# Interface mutations in a minibinder designed against LivF-1

The target was LivF-1, the ATP-binding protein of a branched-chain amino acid ABC transporter.

Target sequence: MSFLDASEMTGGYGAADILHGCTLKVEKGQIAVIVGPNGAGKSTAMKAVFGMLRLRGGRVTLDGEDITALSPQERVKKGMGFVPQVNNVFPTMSVEENLEMGAFIRADDFRDTMDQVYELFPILREKRHQNAGELSGGQRQQVAVGRALMTKPKLLMLDEPTAGVSPIVMDELFDRIIEVARTGISILMVEQNARQALEIADQGYVLVQGANKYTDTGAALMADPEVRRTFLGG

Starting binder sequence: MDEELRRELRFAFRLLRREIRYFEEEGIKMPEEIEEKFEELVEAFKEHIGGDDPEFLKEQILNFLIFFIFIFPP

The two are predicted to dock like this:
């Protein structure tokens, strides 16, 4: 059984569905990536997994537990972390204060977790006393991921973490994401930079119009002529 | 124990209030849901910070944090 199993998700924000039987699975400690054209439902599917929209159909299980009816708060308590694409830091708080706010759910000492975050993102330790609003876009993304890690998630969900950054910063962020997964955390990621994201993916999901168009390993999708021609620029 | 928790709750609330004020002063439009949730948090804080159930306020702050950080960032 997959660690995350979101099967046949159907729903949307209003009367009209955006997702039409969307299925996403993530194995323990692996990186799964959702790619597809604008309007394909990528972020909506991720929000559905997090419990931010009510599904008309389908089912979401995490670590064998059916969480379909749980609120986002309850899913965070079950080990889900979510990093939104934009406005994902507290700009007037320091880096360290941002991380501390992420640990608010915990009743135990978070200092060891904070040290692990600083090991994964050394720039955050260097800049820990600076207000997050003063950081570069790439550094702010690292704060946002680090803050989510402070909850000690089992599954980390990332909404376009490389949006708007330079190619060098994008590669650095993907390197950090790989290191996060190596600690045993499962990752579900939406990306617009499809080629680069599929290169690091264990599993890939190409969505079109709210449904799965292609599902395979990242490597197999990268090698597929139809996927390359239609979604990867050749 | 309760005194330490109350101190932590006051500190977290002060930082959150400062963030909300920053967005208001900068003219950053927040989703209506965030404004509503923050007003609820303010009222809960007024009513309960001096009371005998500080864990209730911890849950209210957590609820707000999940909406503000993870669901509806400004």
């Amino acid at each position: 059984m997959s660690f995350l199993d979101a099967s046949e998700m159907t729903g949307g924000y209003g009367a009209a569905d955006i997702l039409h039987g969307c299925t996403l699975k993530v194995e323990k400690g692996q990186i799964a990536v959702i790619v597809g054209p604008n309007g394909a439902g990528k972020s909506t599917a991720m929000k559905a997994v997090f419990g931010m929209l009510r599904l008309r159909g389908g089912r979401v299980t995490l670590d064998g537990e059916d969480i379909t009816a749980l609120s986002p708060q309850e899913r965070v308590k079950k080990g889900m972390g979510f990093v939104p694409q934009v406005n994902n830091v507290f700009p007037t708080m320091s880096v360290e204060e941002n991380l501390e706010m992420g640990a608010f759910i915990r009743a135990d000492d978070f200092r060891d977790t904070m040290d692990q975050v600083y090991e994964l993102f050394p720039i955050l330790r260097e800049k820990r006393h600076q207000n997050a609003g003063e950081l570069s876009g790439g550094q702010r993304q690292q704060v946002a991921v680090g803050r989510a890690l402070m909850t000690k998630p089992k599954l980390l969900m990332l909404d376009e973490p490389t949006a708007g950054v330079s190619p060098i910063v994008m590669d650095e962020l993907f390197d950090r994401i790989i290191e996060v997964a190596r600690t045993g955390i499962s990752i579900l990621m939406v990306e617009q930079n499809a080629r680069q994201a599929l290169e690091i993916a264990d599993q890939g999901y190409v969505l079109v119009q709210g449904a799965n168009k292609y599902t395979d390993t990242g490597a197999a999708l990268m090698a597929d002529p139809e996927v390359r021609r239609t979604f990867l620029g050749g | 124990m309760d005194e330490e928790l109350r101190r932590e709750l006051r500190f977290a609330f002060r930082l959150l209030r400062r963030e909300i004020r920053y967005f208001e002063e900068e003219g950053i439009k927040m989703p209506e849901e965030i404004e509503e949730k923050f007003e609820e948090l303010v009222e809960a804080f007024k009513e309960h910070i001096g009371g005998d159930d500080p864990e209730f306020l911890k849950e209210q702050i957590l609820n707000f944090l999940i909406f503000f950080i993870f669901i509806f960032p400004p």

All structures and binding outcomes described here were predicted by computation, and none was measured.

## Helix 1 near target Phe104

Trial 1 introduced L9N in binder helix 1, where Leu9 only grazed target Phe104. The mutation was predicted to stabilize binding, and the variant became the running best. Asn9 made the same marginal contact, so the contacts did not explain the gain.

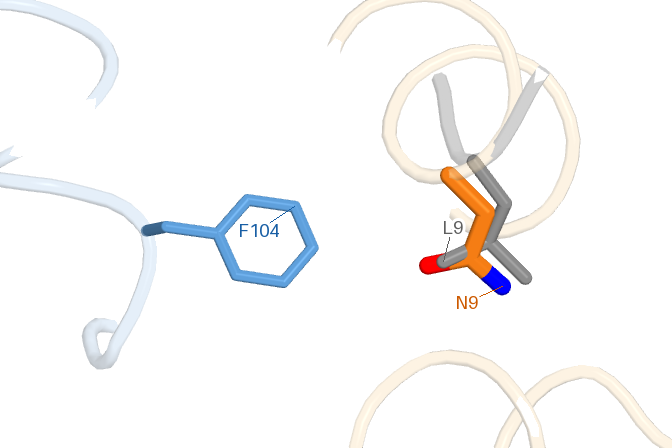
L9N beside target Phe104, with the old side chain in gray, the new one in orange and the target in blue. Only one of the repeated predictions is pictured each time, with dashes for its possible hydrogen bonds; a bond that most other predictions lack is treated as absent in the text.

## Helix 3 and the C-terminal loop

Trial 2 made P74Q at the binder's last residue, which had no consistent target contact. Calculations indicated little effect on complex formation, and the mutation was not kept. Gln74 hydrogen-bonded to target Lys47 and lay against Lys47 and Met52. Contacts at a potentially mobile chain end may have been worth little.

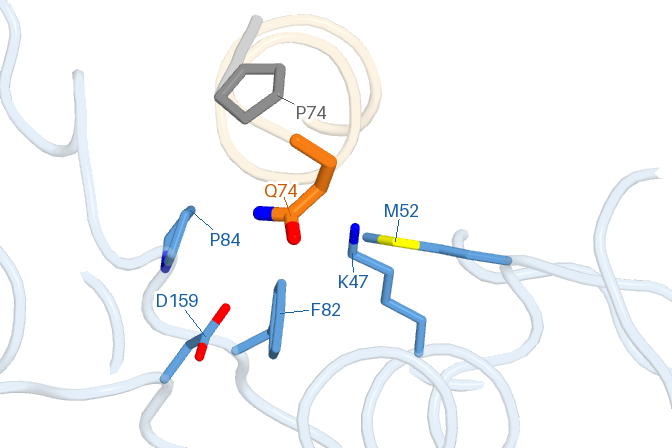
P74Q near target Lys47 and Met52, with the old binder superposed on the new pose.

Trial 3 tested F70Y in helix 3, where Phe70 rested against target Phe50, Met52 and Phe82. The variant was predicted to engage the target about as strongly as the running best, which was retained. Tyr70 kept Phe50 and Phe82 and exchanged Met52 for Val76, suggesting that this hydrophobic patch accepted either ring and gained nothing from a hydroxyl.

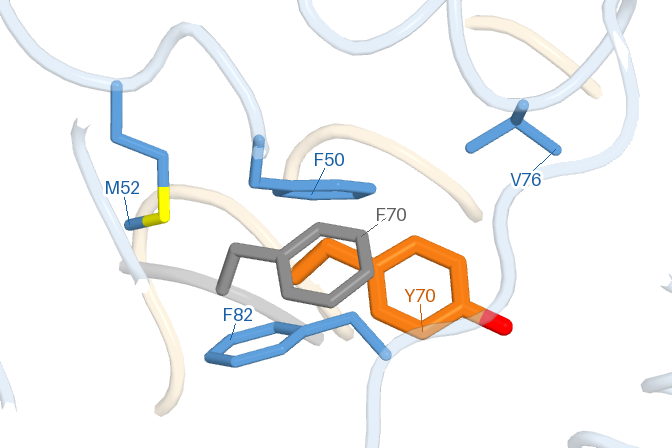
F70Y with target Phe50, Met52, Val76 and Phe82.

In trial 4, F68M replaced a ring that touched target Phe90. The expected effect was stronger binding, and Met68 was carried forward. It too touched Phe90. The flexible thioether may have fitted that ring more comfortably, although the contacts alone did not distinguish the two residues.

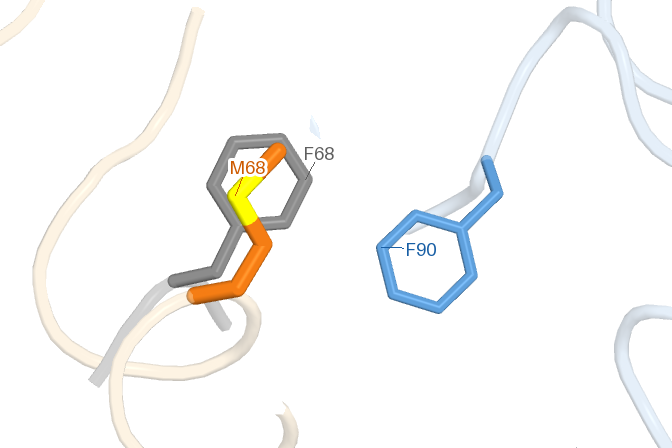
F68M beside target Phe90.

Trial 5 combined I66Y+P73Y+P74Q. In the running best, Ile66 contacted target Gln73 and Val76, and both prolines touched Asn87, with Pro74 also hydrogen-bonding to it through its backbone. The modelled complex appeared more stable, and all three mutations were kept.

Tyr66 additionally reached target Ile105, Tyr73 touched Asn87 and Phe90, and Gln74 moved to Met52. Binder Leu15 gained target Met101, while binder Tyr22 left Pro91 and binder Glu59 lost its salt bridge to Lys77. Because P74Q alone had been neutral earlier, the broader tyrosine surfaces plausibly contributed, but neither was tested separately.

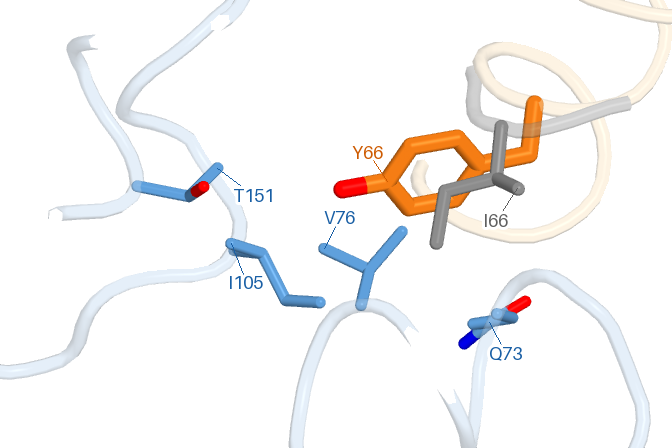
I66Y with target Gln73, Val76, Ile105 and Thr151.

## Helix 1 and the target loop around Thr92

Trial 6 reversed a charge with E19K. Binder Glu19 had nestled against target Phe90, Pro91 and Thr92, hydrogen-bonding to both the backbone and side chain of Thr92. The computed verdict was strongly destabilizing for binding, and Glu19 stayed. No reliable binding mode emerged, probably because lysine could not replace the carboxylate as a hydrogen-bond acceptor.

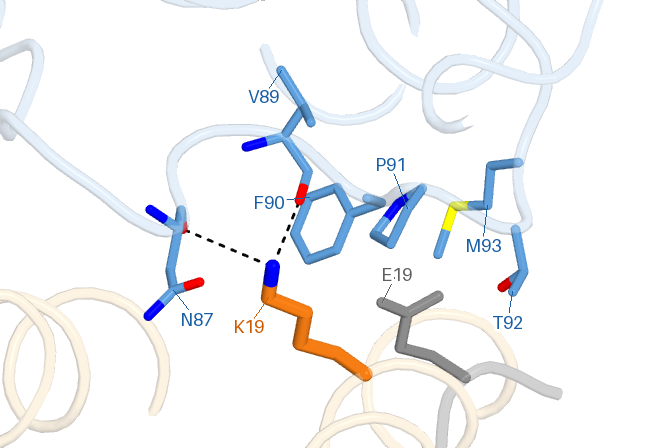
E19K with target Phe90, Pro91, Thr92 and neighboring residues.

Trial 7 tested R18K+E19D+F70D. Binder Arg18 had hydrogen-bonded to the target Thr92 backbone and formed a salt bridge with Glu97, Glu19 had held Thr92, and Phe70 had touched Phe50 and Phe82. Calculations indicated that the set disfavored complex formation, and it was dropped.

Lys18 and Asp19 preserved hydrogen bonds to Thr92, but the salt bridge disappeared and Asp70 only brushed target Met52. Binder Ile69 also lost target Phe90 and Arg147. Placing a carboxylate at an aromatic patch was one likely cost, though it could not be separated from the others.

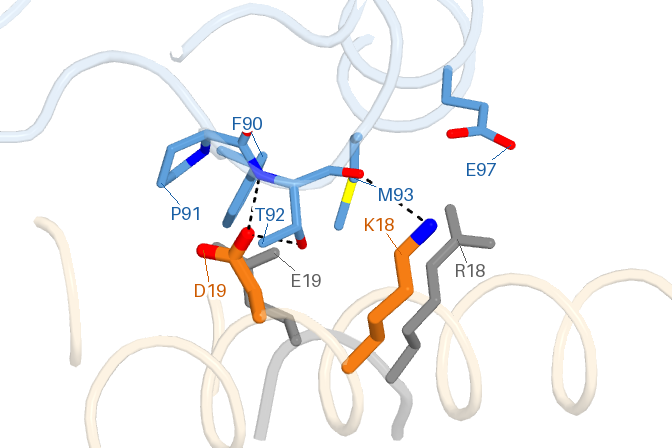
R18K and E19D with target Phe90, Pro91, Thr92, Met93 and Glu97.

Trial 8 applied R18P+E19D+F70Y to the same residues, starting from the same contacts. The variant was predicted to engage the target far less strongly than the running best and was discarded. It could not be placed on the target with confidence. Asp19 and Tyr70 had each allowed a defined complex before, so disruption of helix 1 by proline was a reasonable but unproven explanation.

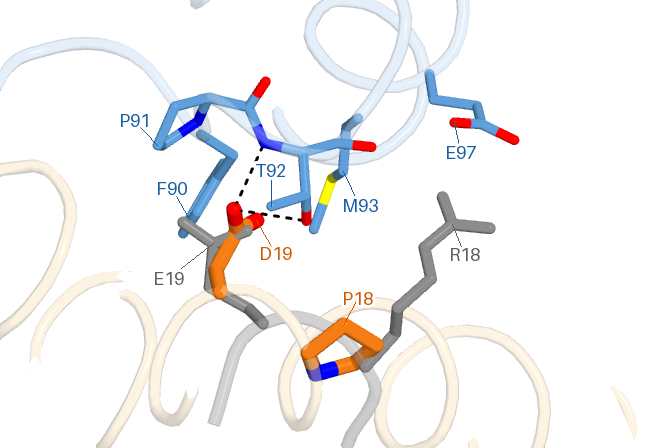
R18P and E19D with target Phe90, Pro91, Thr92, Met93 and Glu97.

Trial 9 introduced L15Q where the binder's leucine lay against target Met93, Glu97 and Met101. The expected effect was much weaker binding, and Leu15 was retained. Gln15 still touched both methionines but not Glu97, and binder Glu19 lost its packing against Thr92. Burying a polar amide between methionines probably carried an uncompensated desolvation cost.

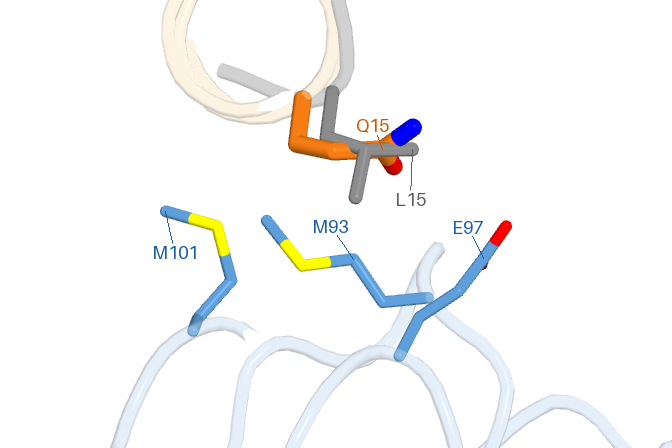
L15Q with target Met93, Glu97 and Met101.

## The surface around target Phe90 and Met101, and its flanks

Trial 10 combined F11K+F23K+E35I+L65Y. Binder Phe11 had contacted target Glu100, Phe23 had grazed Pro91, Glu35 had no stable target partner, and Leu65 had touched Phe90 and Met101. The modelled complex appeared more stable, and this design became the running best.

Lys11 formed a salt bridge with Glu100, and Tyr65 kept the leucine's partners while hydrogen-bonding to target Arg147. Lys23 and Ile35 made no persistent target contact. Either new polar interaction might have offset the packing lost elsewhere, including that of binder Ile69 against Arg147.

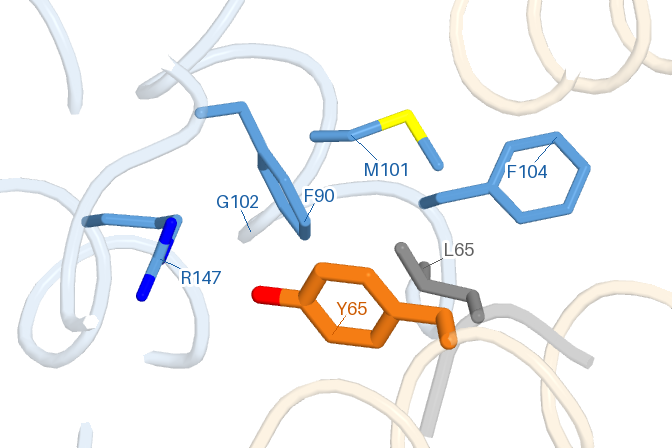
L65Y with target Phe90, Met101, Phe104 and Arg147.

Trial 11 made R21E+Y65M+F72Q. Binder Arg21 and Phe72 lacked lasting target contacts, whereas Tyr65 engaged Phe90, Met101 and Arg147. The set was predicted to stabilize binding and was carried forward.

Met65 kept Phe90 and Met101 without the hydrogen bond, and Glu21 stayed clear of the target. Gln72 lay against target Val86 and hydrogen-bonded to its backbone. Binder Ile69 regained Arg147 and Phe70 reached Pro84, although Arg18 lost its salt bridge. The new loop contact and repacking may have contributed, and the tyrosine's hydrogen bond appeared dispensable.

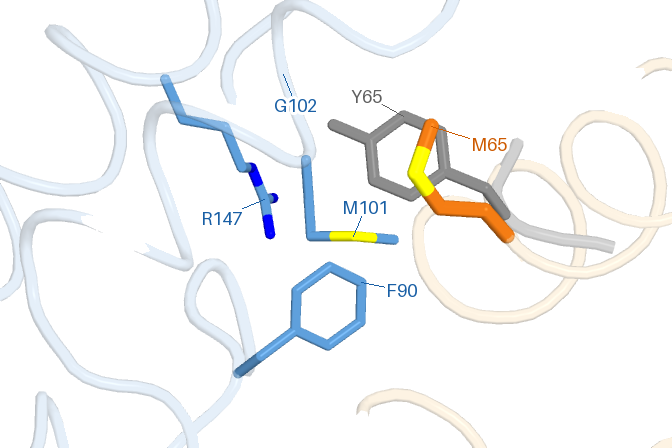
Y65M with target Phe90, Met101, Gly102 and Arg147.

Trial 12 tested M65F+I69T+F70H+Q72R. Binder Met65 had touched target Phe90 and Met101, and Ile69 had touched Pro84, Phe90 and Arg147. Phe70 had occupied the patch of Phe50, Met52, Phe82 and Pro84, while Gln72 held Val86. Calculations indicated that the set disfavored complex formation, and it was not kept.

Phe65 retained both partners, but Thr69 kept only Phe90, His70 lost Pro84, and Arg72 merely skimmed target Lys47. Binder Tyr73 also lost Phe82, Pro84 and its hydrogen bond to the Gln85 backbone. Thinner hydrophobic packing and a loosened loop could both have mattered.

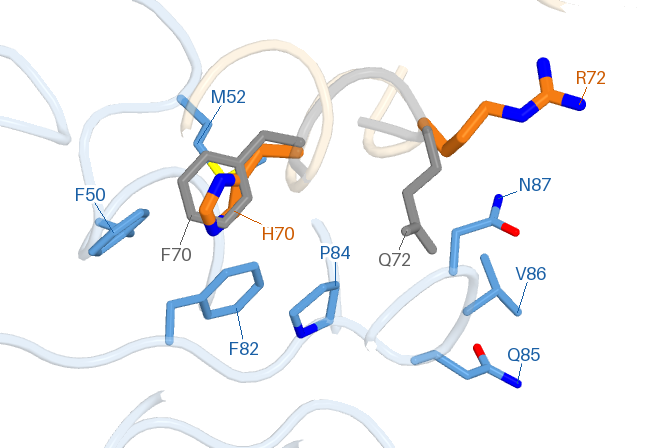
F70H and Q72R with target Phe50, Met52, Phe82, Pro84 and Val86.

Trial 13 introduced E8R+M65Q+I69V. Binder Glu8 had only brushed target Phe104, while Met65 and Ile69 covered Phe90 and its surroundings. The variant was predicted to engage the target far less strongly, leaving the running best unchanged.

Arg8 hydrogen-bonded to the backbones of target Ala103, Arg106 and Asp108 and touched Phe110. However, Gln65 and Val69 had no consistent contacts, and binder Lys58 and Leu62 lost interactions with Phe104. New bonds at the rim apparently could not replace central nonpolar packing.

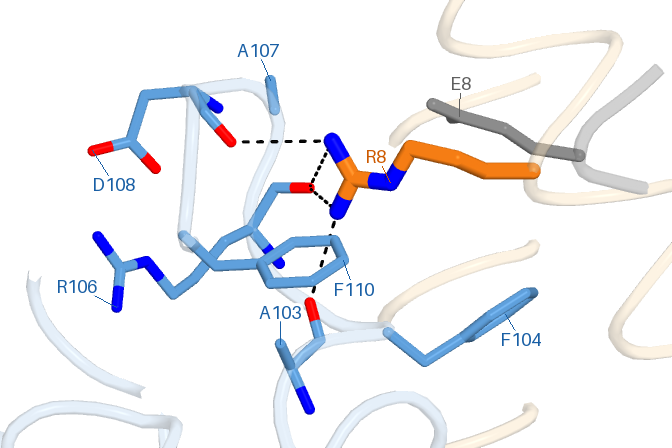
E8R with target Ala103, Phe104, Arg106, Asp108 and Phe110.

Trial 14 combined L15F+L16I+Y66F+M68F. In helix 1, Leu15 had contacted target Met93 and Glu97, and Leu16 had contacted Phe90, Met93 and Met101. In helix 3, Tyr66 had touched Gln73 and Ile105, and Met68 had touched Phe90. The expected effect was much weaker binding, and the set was dropped.

Phe15 added Met101, but Ile16 only grazed the methionines. Phe66 traded Ile105 for Val76, and Phe68 remained on Phe90. Binder Glu19 lost its bond to the Thr92 backbone, and Met65 left Phe90. Although all four new residues were hydrophobic, their shapes may together have unseated the helices.

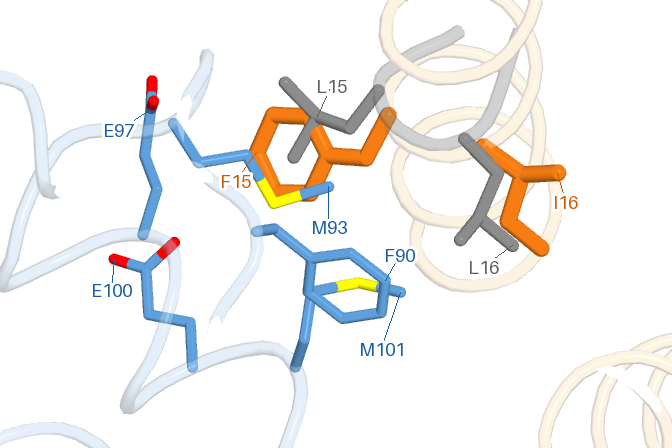
L15F and L16I with target Phe90, Met93, Glu97, Glu100 and Met101.

Trial 15 tested L16V+F70A+Y73R. Binder Leu16 had touched target Phe90, Met93 and Met101, and Phe70 had filled the Phe50 patch. Tyr73 had lain against Lys47, Met52, Phe82, Pro84 and Asp159, hydrogen-bonding to Asp159 and the Gln85 backbone. The modelled complex appeared far less stable, and the mutations were not kept.

Val16 scarcely reached Met93 and Met101, Ala70 retained only Met52, and Arg73 just brushed Lys47. Binder Met65 and Met68 both lost Phe90. Reduced packing at several sites was the probable cause.

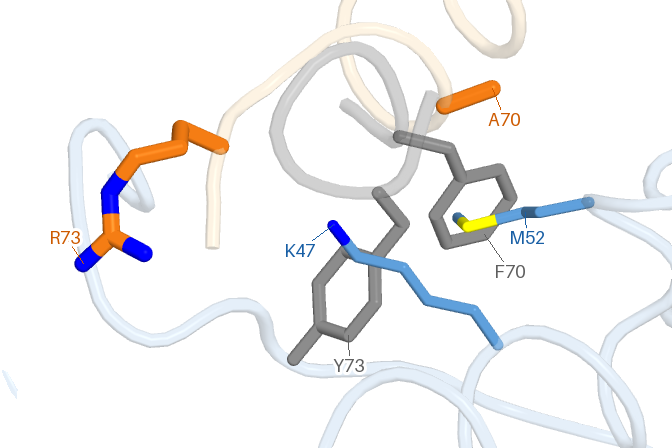
Y73R and F70A near target Lys47 and Met52, with the old binder superposed on the new pose.

## The interface as a whole

The overall best design came from trial 11. It carried L9N+F11K+R21E+F23K+E35I+L65M+I66Y+F68M+F72Q+P73Y+P74Q and was predicted to bind far better than the starting design, with a confidently modelled interface.

Final binder sequence: MDEELRRENRKAFRLLRREIEYKEEEGIKMPEEIIEKFEELVEAFKEHIGGDDPEFLKEQILNFMYFMIFIQYQ

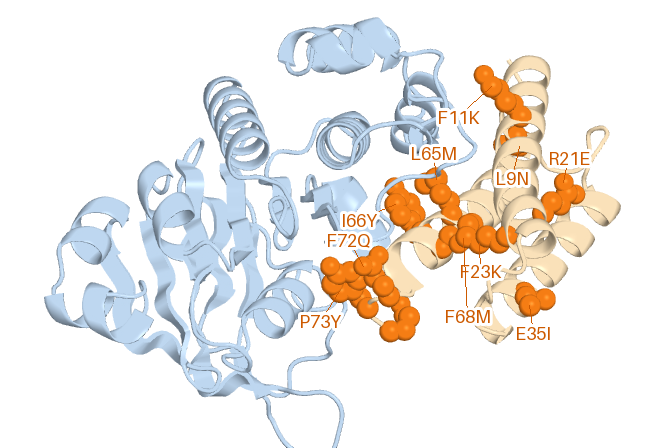
The final complex, with the target in pale blue, the binder in pale orange and side chains that differ from the start as orange spheres.

The predictions favored a closely fitted nonpolar center, with binder Leu15, Leu16, Met65, Met68 and Ile69 covering target Phe90, Met93 and Met101. Beside it, they favored a carboxylate at binder position 19 for target Thr92, and phenylalanine or tyrosine at position 70 for Phe50 and Phe82. Support for binder Tyr73 at target Gln85 and Asp159, Gln72 at Val86, Tyr66 at Ile105 and Lys11 at Glu100 came only from combined mutations.

The clearest things to avoid were lysine at binder position 19 and a polar amide at 15. Combined trials also argued against proline at 18, β-branched residues at 16, glutamine at 65, smaller residues at 69, alanine or aspartate at 70, and arginine at 72 or 73. Preserving the central packing appeared to matter more than adding hydrogen bonds at the rim.